Fitting a nanobody to an acidic helix and its neighbouring strand

A site that combines an acidic helix with an exposed strand poses a mixed chemical problem. Carboxylates need polar partners when they lose water, the strand's backbone needs well-aligned hydrogen bonds, and the surface between them has to be covered without crowding. Here that site belonged to a coil containing protein from unclassified Caudoviricetes, and the binder was a nanobody. All structures and binding effects described here were computed, not measured.

Target sequence: MSNITIKEEFLAGTSFKAAITEARDLSRRMSVAYVEFQFNGVTCNIGQDADLFLAEEDYRDGATRITYA

Starting nanobody: QVQLVESGGGSVQAGGSLRLSCAASGKIFSRYDRGWFRQAPGKEREGVAALSSNGRSTYYADSVKGRFTVSLDNAKNTVYLQMNSLKPEDTALYYCAAGSPGLAERLSVLFVNYWGQGTQVTVSA

Residues are numbered sequentially along each chain, not by an antibody scheme. In the starting model, the binder's CDR1 loop faced the helix, where its K27 formed salt bridges with target E57, D58 and D61. The binder's CDR3 loop lay against the strand running from target R65 to Y68 and also reached the helix.

Variant 1. The swap S100->G in the binder produced tighter predicted binding than the starting design. This CDR3 serine had hydrogen-bonded to the backbone of target T67 and rested against Y68. Glycine only grazed them, but binder N113 gained a hydrogen bond to that backbone, so removing the side chain may have let the loop settle more favorably. The swap was carried forward.

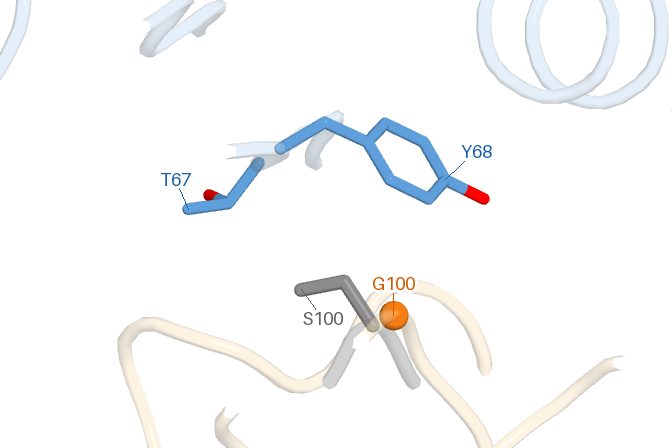
Binder swap S100->G, with the old side chain in gray, the new residue in orange and target T67 and Y68 in blue. These views use one predicted model apiece and draw its polar contacts as dashes; the description keeps to bonds found in a majority of the models.

Variant 2. For Y114->K, the predicted verdict was much worse binding than the best design so far. The CDR3 tyrosine had hydrogen-bonded to target D58 and lain against D58, D61 and A63. With lysine, the binder could not be placed reliably. A positive charge, even beside acidic residues, was apparently no substitute for the ring.

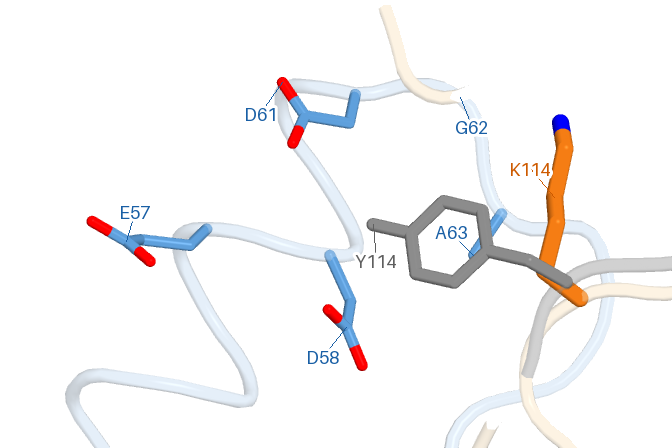
Binder swap Y114->K beside target E57, D58, D61, G62 and A63.

Variant 3. According to the model, G100->T likely diminished binding greatly relative to the best design so far. Glycine had made only glancing contact with target T67 and Y68, and threonine yielded no dependable complex to compare. Its branched side chain may have been hard to fit where the loop approached the strand.

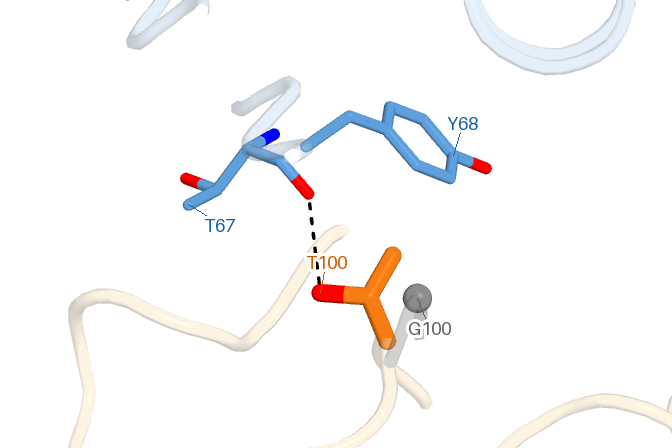
Binder swap G100->T beside target T67 and Y68.

Variant 4. N113->H appeared beneficial to predicted binding and became part of the best design so far. Like asparagine, this CDR3 histidine hydrogen-bonded to target D58 and the T67 backbone and packed against R65 and I66. It traded a hydrogen bond with target Y68 for packing, and recovered a main-chain bond to target T64 seen in the starting design. The ring plausibly added contact surface while preserving the polar link between helix and strand.

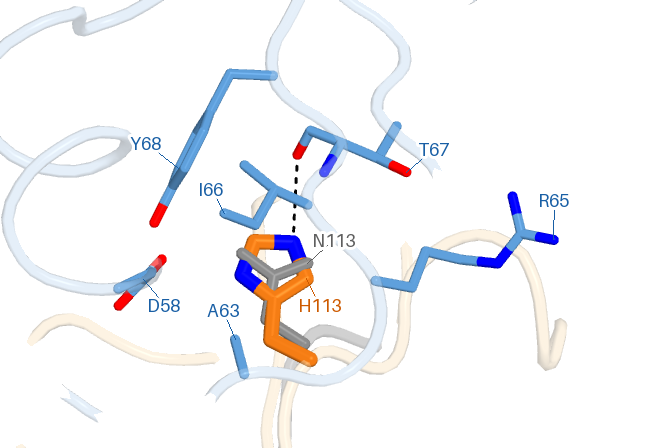
Binder swap N113->H among target D58, R65, I66, T67 and Y68.

Variant 5. The variant with Y32->K and P101->E was predicted to be severely impaired compared with the best design so far. Binder Y32, in CDR1, had touched and hydrogen-bonded to target D58, while binder P101, in CDR3, had rested on target Y68. No trustworthy arrangement emerged afterwards. Both swaps replaced a ring with a flexible charged chain, and either could have been responsible.

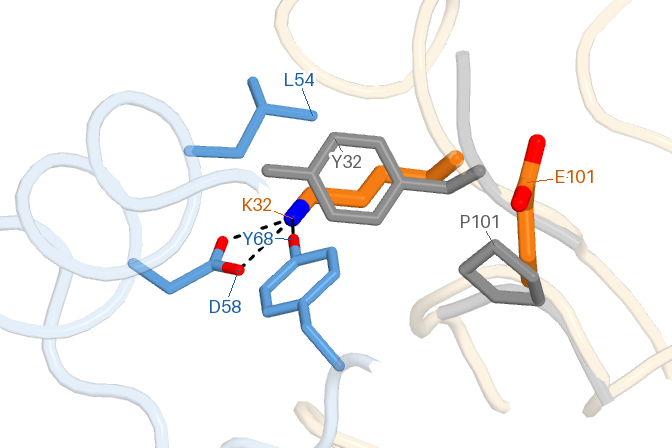
Binder swaps Y32->K and P101->E with target L54, D58 and Y68.

Variant 6. The binder bearing L110->R fell far short of the best design so far in predicted binding. This CDR3 position kept its backbone hydrogen bond to target T67, added another to R65 and reached Y34. Elsewhere, binder K27 lost its salt bridge with target D58. Local gains may therefore have come at the expense of the fit against the helix.

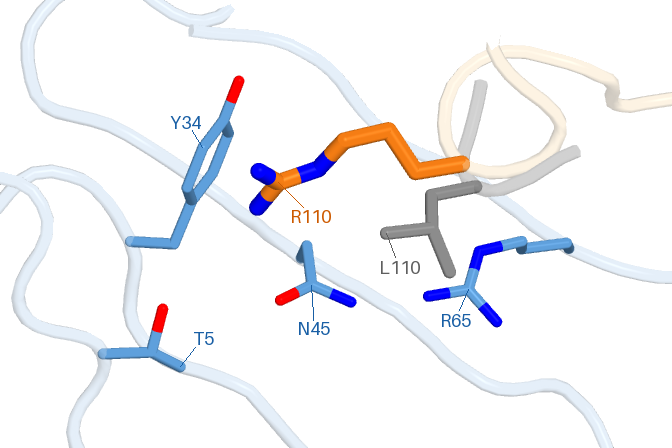
Binder swap L110->R near target T5, Y34, N45 and R65.

Variant 7. Together, R31->H and L110->Y produced much looser predicted binding than the best design so far. In CDR1, arginine's salt bridge with target E57 gave way to a faint histidine contact with L54. The tyrosine kept the backbone bond to target T67, packed against Y34, N45 and T67, and hydrogen-bonded to N45. The added contacts did not bring a better result, and this variant could not assign the loss to either swap.

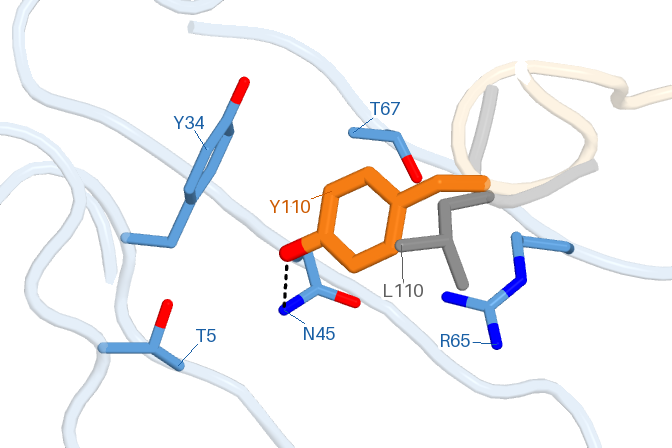
Binder swap L110->Y near target T5, Y34, N45, R65 and T67.

Variant 8. For Y32->H with Y114->F, the computed verdict was improved binding over the best design so far, and both were carried forward. Histidine preserved the packing and hydrogen bond with target D58 and also reached L54. Phenylalanine gave up tyrosine's hydrogen bond to target D58 but covered G62 as well as D58, D61 and A63. The hydroxyl at binder position 114 was thus dispensable in this setting, although neither swap could be credited alone.

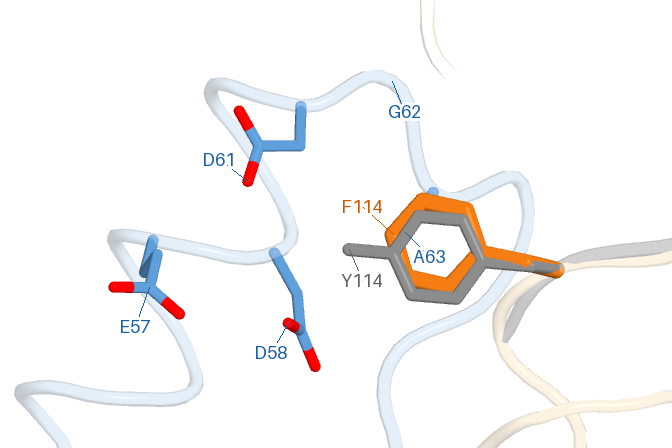
Binder swap Y114->F beside target E57, D58, D61, G62 and A63.

Variant 9. From what the model showed, R31->H likely had little effect on binding, and the best design so far kept arginine. That arginine now formed a salt bridge with target D51, whereas histidine leaned on L54. Its change of partner between designs suggested a mobile side chain whose charge pairing was not essential here.

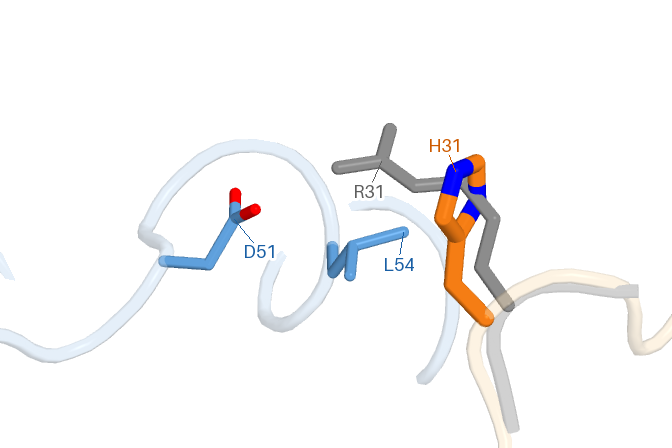
Binder swap R31->H beside target D51 and L54.

Variant 10. F114->W appeared inconsequential for predicted binding, so the best design so far kept phenylalanine. Tryptophan still packed against target D58 and A63, and exchanged packing on D61 and G62 for a hydrogen bond to the D61 backbone. This patch seemed to accept a larger aromatic face without rewarding it.

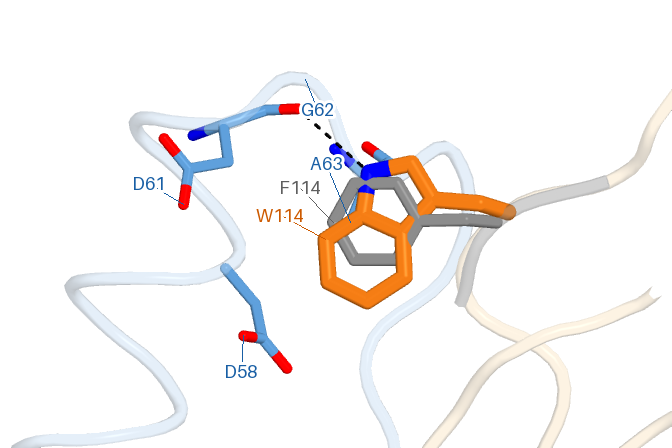
Binder swap F114->W against target D58, D61, G62 and A63.

Variant 11. The G100->R variant was computed to be a far poorer binder than the best design so far. Where glycine had scarcely met the strand, arginine packed against target T67 and Y68 and hydrogen-bonded to Y34. Binder V2, in the framework, gained a main-chain bond with target D61, but binder P101 lost its contact with target Y68. As with threonine, added bulk probably disturbed the seating of the loop.

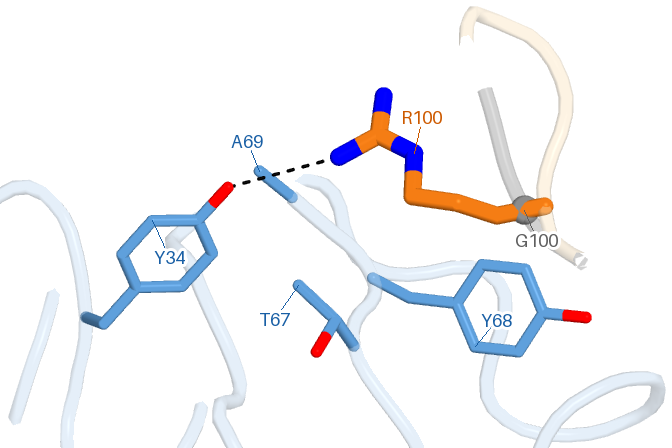
Binder swap G100->R near target Y34, T67, Y68 and A69.

Variant 12. The binder bearing H113->N and F114->V underperformed the best design so far by a wide predicted margin. Histidine had linked target D58 to the strand, and phenylalanine had covered the end of the helix and the following loop. Without them, the modelled complex was too uncertain to interpret. The pair undid an earlier gain and removed an aromatic face, and both changes may have contributed.

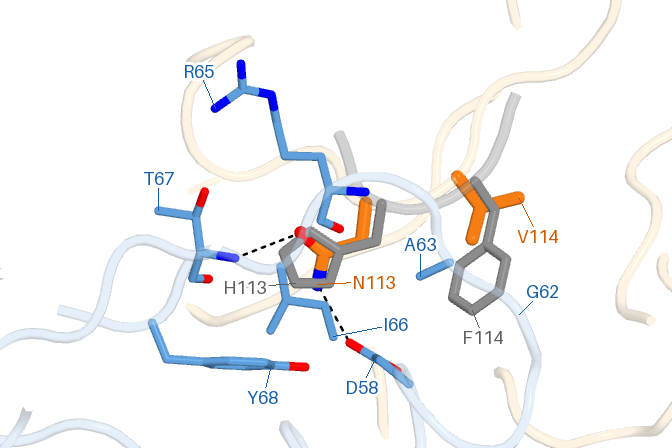
Binder swaps H113->N and F114->V with target D58, G62, A63 and R65 through Y68.

Variant 13. F114->H, compared with the best design so far, produced much looser predicted binding. Histidine hydrogen-bonded to target D58 and stayed against D61 and A63, but no longer packed on D58 or G62. A smaller, more polar ring apparently could not repay the lost coverage with a hydrogen bond.

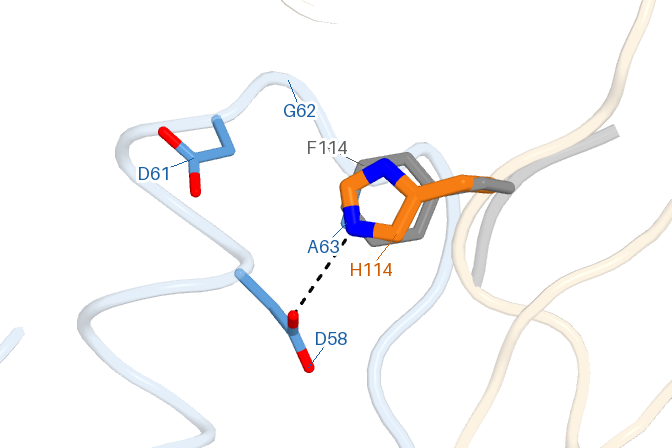
Binder swap F114->H against target D58, D61, G62 and A63.

Variant 14. For G100->A with F114->R, the predicted verdict was sharply worsened binding against the best design so far. Glycine had sat lightly by target T67 and Y68, and phenylalanine had covered D58 and D61 through A63. The new residues gave no credible binding geometry. The result echoed the earlier threonine and lysine swaps at these positions, but did not establish whether alanine alone was tolerable.

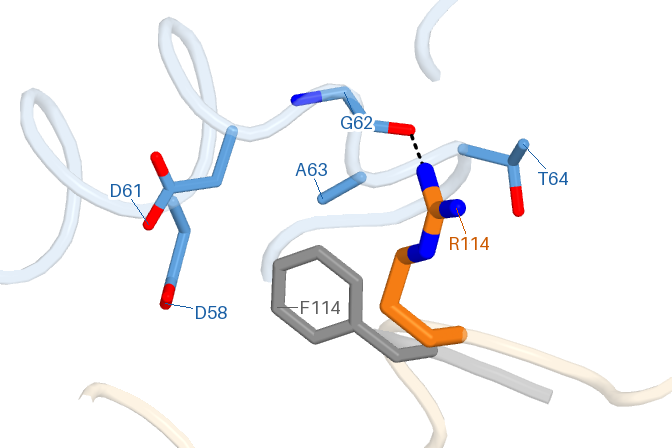
Binder swap F114->R beside target D58, D61, G62, A63 and T64.

Variant 15. By the model's account, H32->N likely diminished binding relative to the best design so far. Asparagine retained the hydrogen bond to target D58 but lost the ring's packing on L54 and D58. Binder K27 also lost its salt bridges to target E57 and D58 and its packing on D61. Binder R31 paired with target D58 and D61, and binder V2 gained a main-chain bond to target D61, yet this rearrangement seemingly did not compensate.

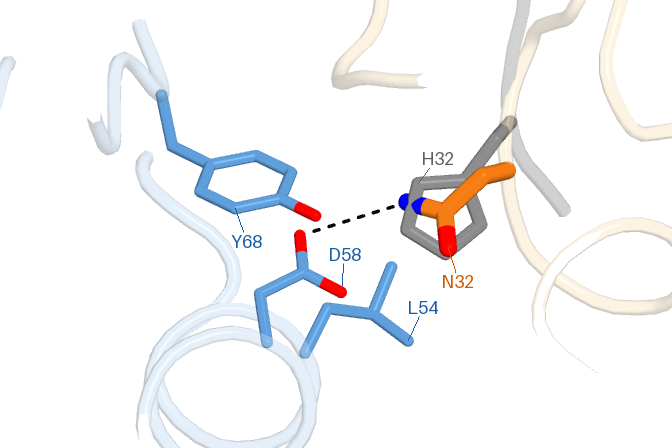
Binder swap H32->N near target L54, D58 and Y68.

Variant 16. L110->D appeared to leave predicted binding about level with the best design so far, and it was not adopted. Aspartate, like leucine, hydrogen-bonded to target T67 through its backbone. Such different side chains behaving alike suggested that this position contributed mostly through its main chain.

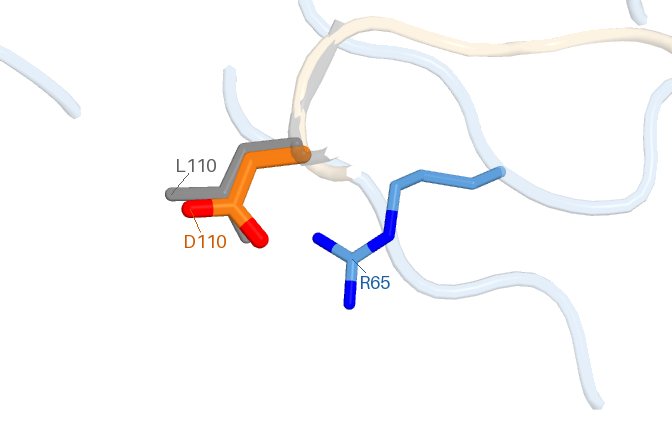
Binder swap L110->D beside target R65.

Variant 17. The L110->Y variant was predicted to be an equivalent binder to the best design so far, which kept leucine. Tyrosine again preserved the backbone bond to target T67, packed against Y34, N45 and T67, and hydrogen-bonded to N45, to no evident benefit. Both swaps from variant 7 had now been neutral alone. Their joint loss may have reflected the combination or the earlier tyrosines at binder positions 32 and 114; the contacts did not settle it.

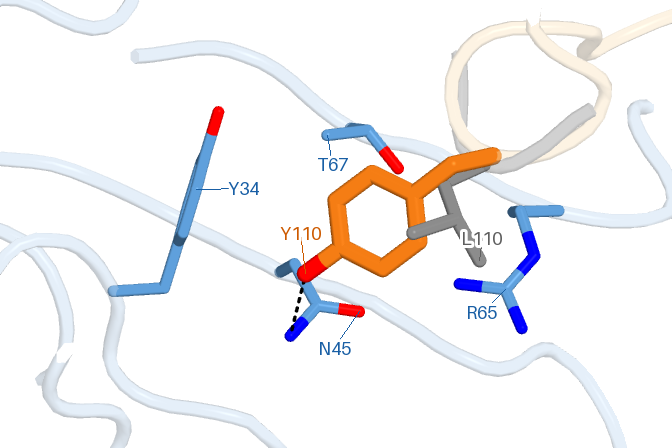
Binder swap L110->Y near target Y34, N45, R65 and T67.

Variant 18. The binder bearing F114->M trailed far behind the best design so far in predicted binding. Methionine still touched target D58, D61 and A63, losing only G62. That small difference hardly explained so large a drop, though a flexible chain may have supported the interface less well than a rigid, flat ring.

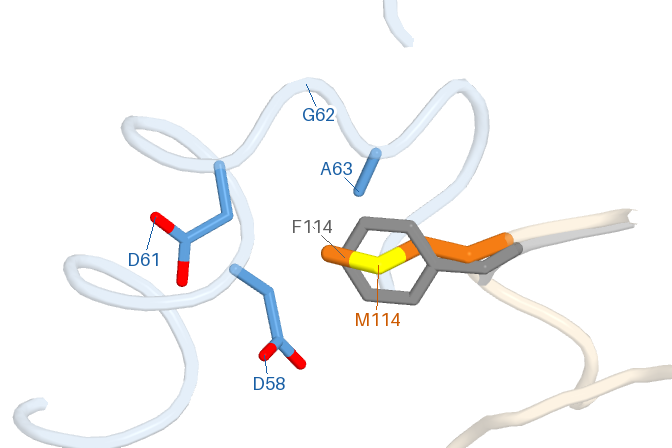
Binder swap F114->M against target D58, D61, G62 and A63.

Variant 19. L110->G with H113->Y produced far looser predicted binding than the best design so far. Glycine lost the backbone bond to target T67 and merely brushed R65. Tyrosine packed along target R65 through Y68 and hydrogen-bonded to T64 and the T67 backbone, but lacked histidine's bond to D58. Either a more flexible loop or the broken link to the helix could have accounted for the loss.

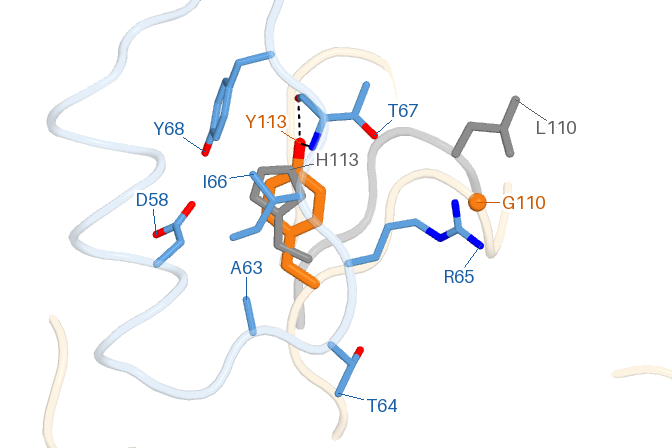
Binder swaps H113->Y and L110->G with target D58 and A63 through Y68.

The best design overall was variant 8, which carried S100->G, N113->H, Y32->H and Y114->F. It was predicted to bind far better than the starting nanobody, and its interface was modelled with confidence.

Final nanobody: QVQLVESGGGSVQAGGSLRLSCAASGKIFSRHDRGWFRQAPGKEREGVAALSSNGRSTYYADSVKGRFTVSLDNAKNTVYLQMNSLKPEDTALYYCAAGGPGLAERLSVLFVHFWGQGTQVTVSA

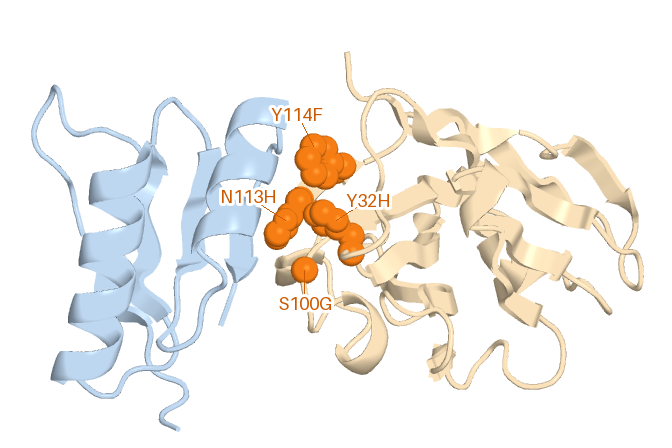
The whole final complex, with the target in pale blue, the binder in pale orange and the side chains that differ from the start as orange spheres.

For this target, the predictions favored a binder that surrounded target D58 with polar partners while holding the neighbouring strand. On the helix side, binder K27 supplied positive charge to target E57, D58 and D61, although it was never swapped itself. Binder position 32 suited a ring that could both pack and hydrogen-bond to target D58. Histidine was favored at binder position 113, where it joined that same acid to the strand. Binder position 114 called for a broad, largely nonpolar aromatic face, with phenylalanine and tryptophan about equal.

Along the strand, the predictions favored glycine at binder position 100, with binder P101 against target Y68, binder F111 against target T67, and a backbone hydrogen bond from binder position 110. Leucine, aspartate and tyrosine all served at 110, and binder position 31 accepted arginine or histidine when changed alone. The binder swaps to avoid were threonine or arginine at 100, arginine at 110, asparagine at 32, and lysine, histidine or methionine at 114. Extra contacts at the edge of the site appeared to matter less than an uncrowded CDR3 loop and well-fitted rings around target D58.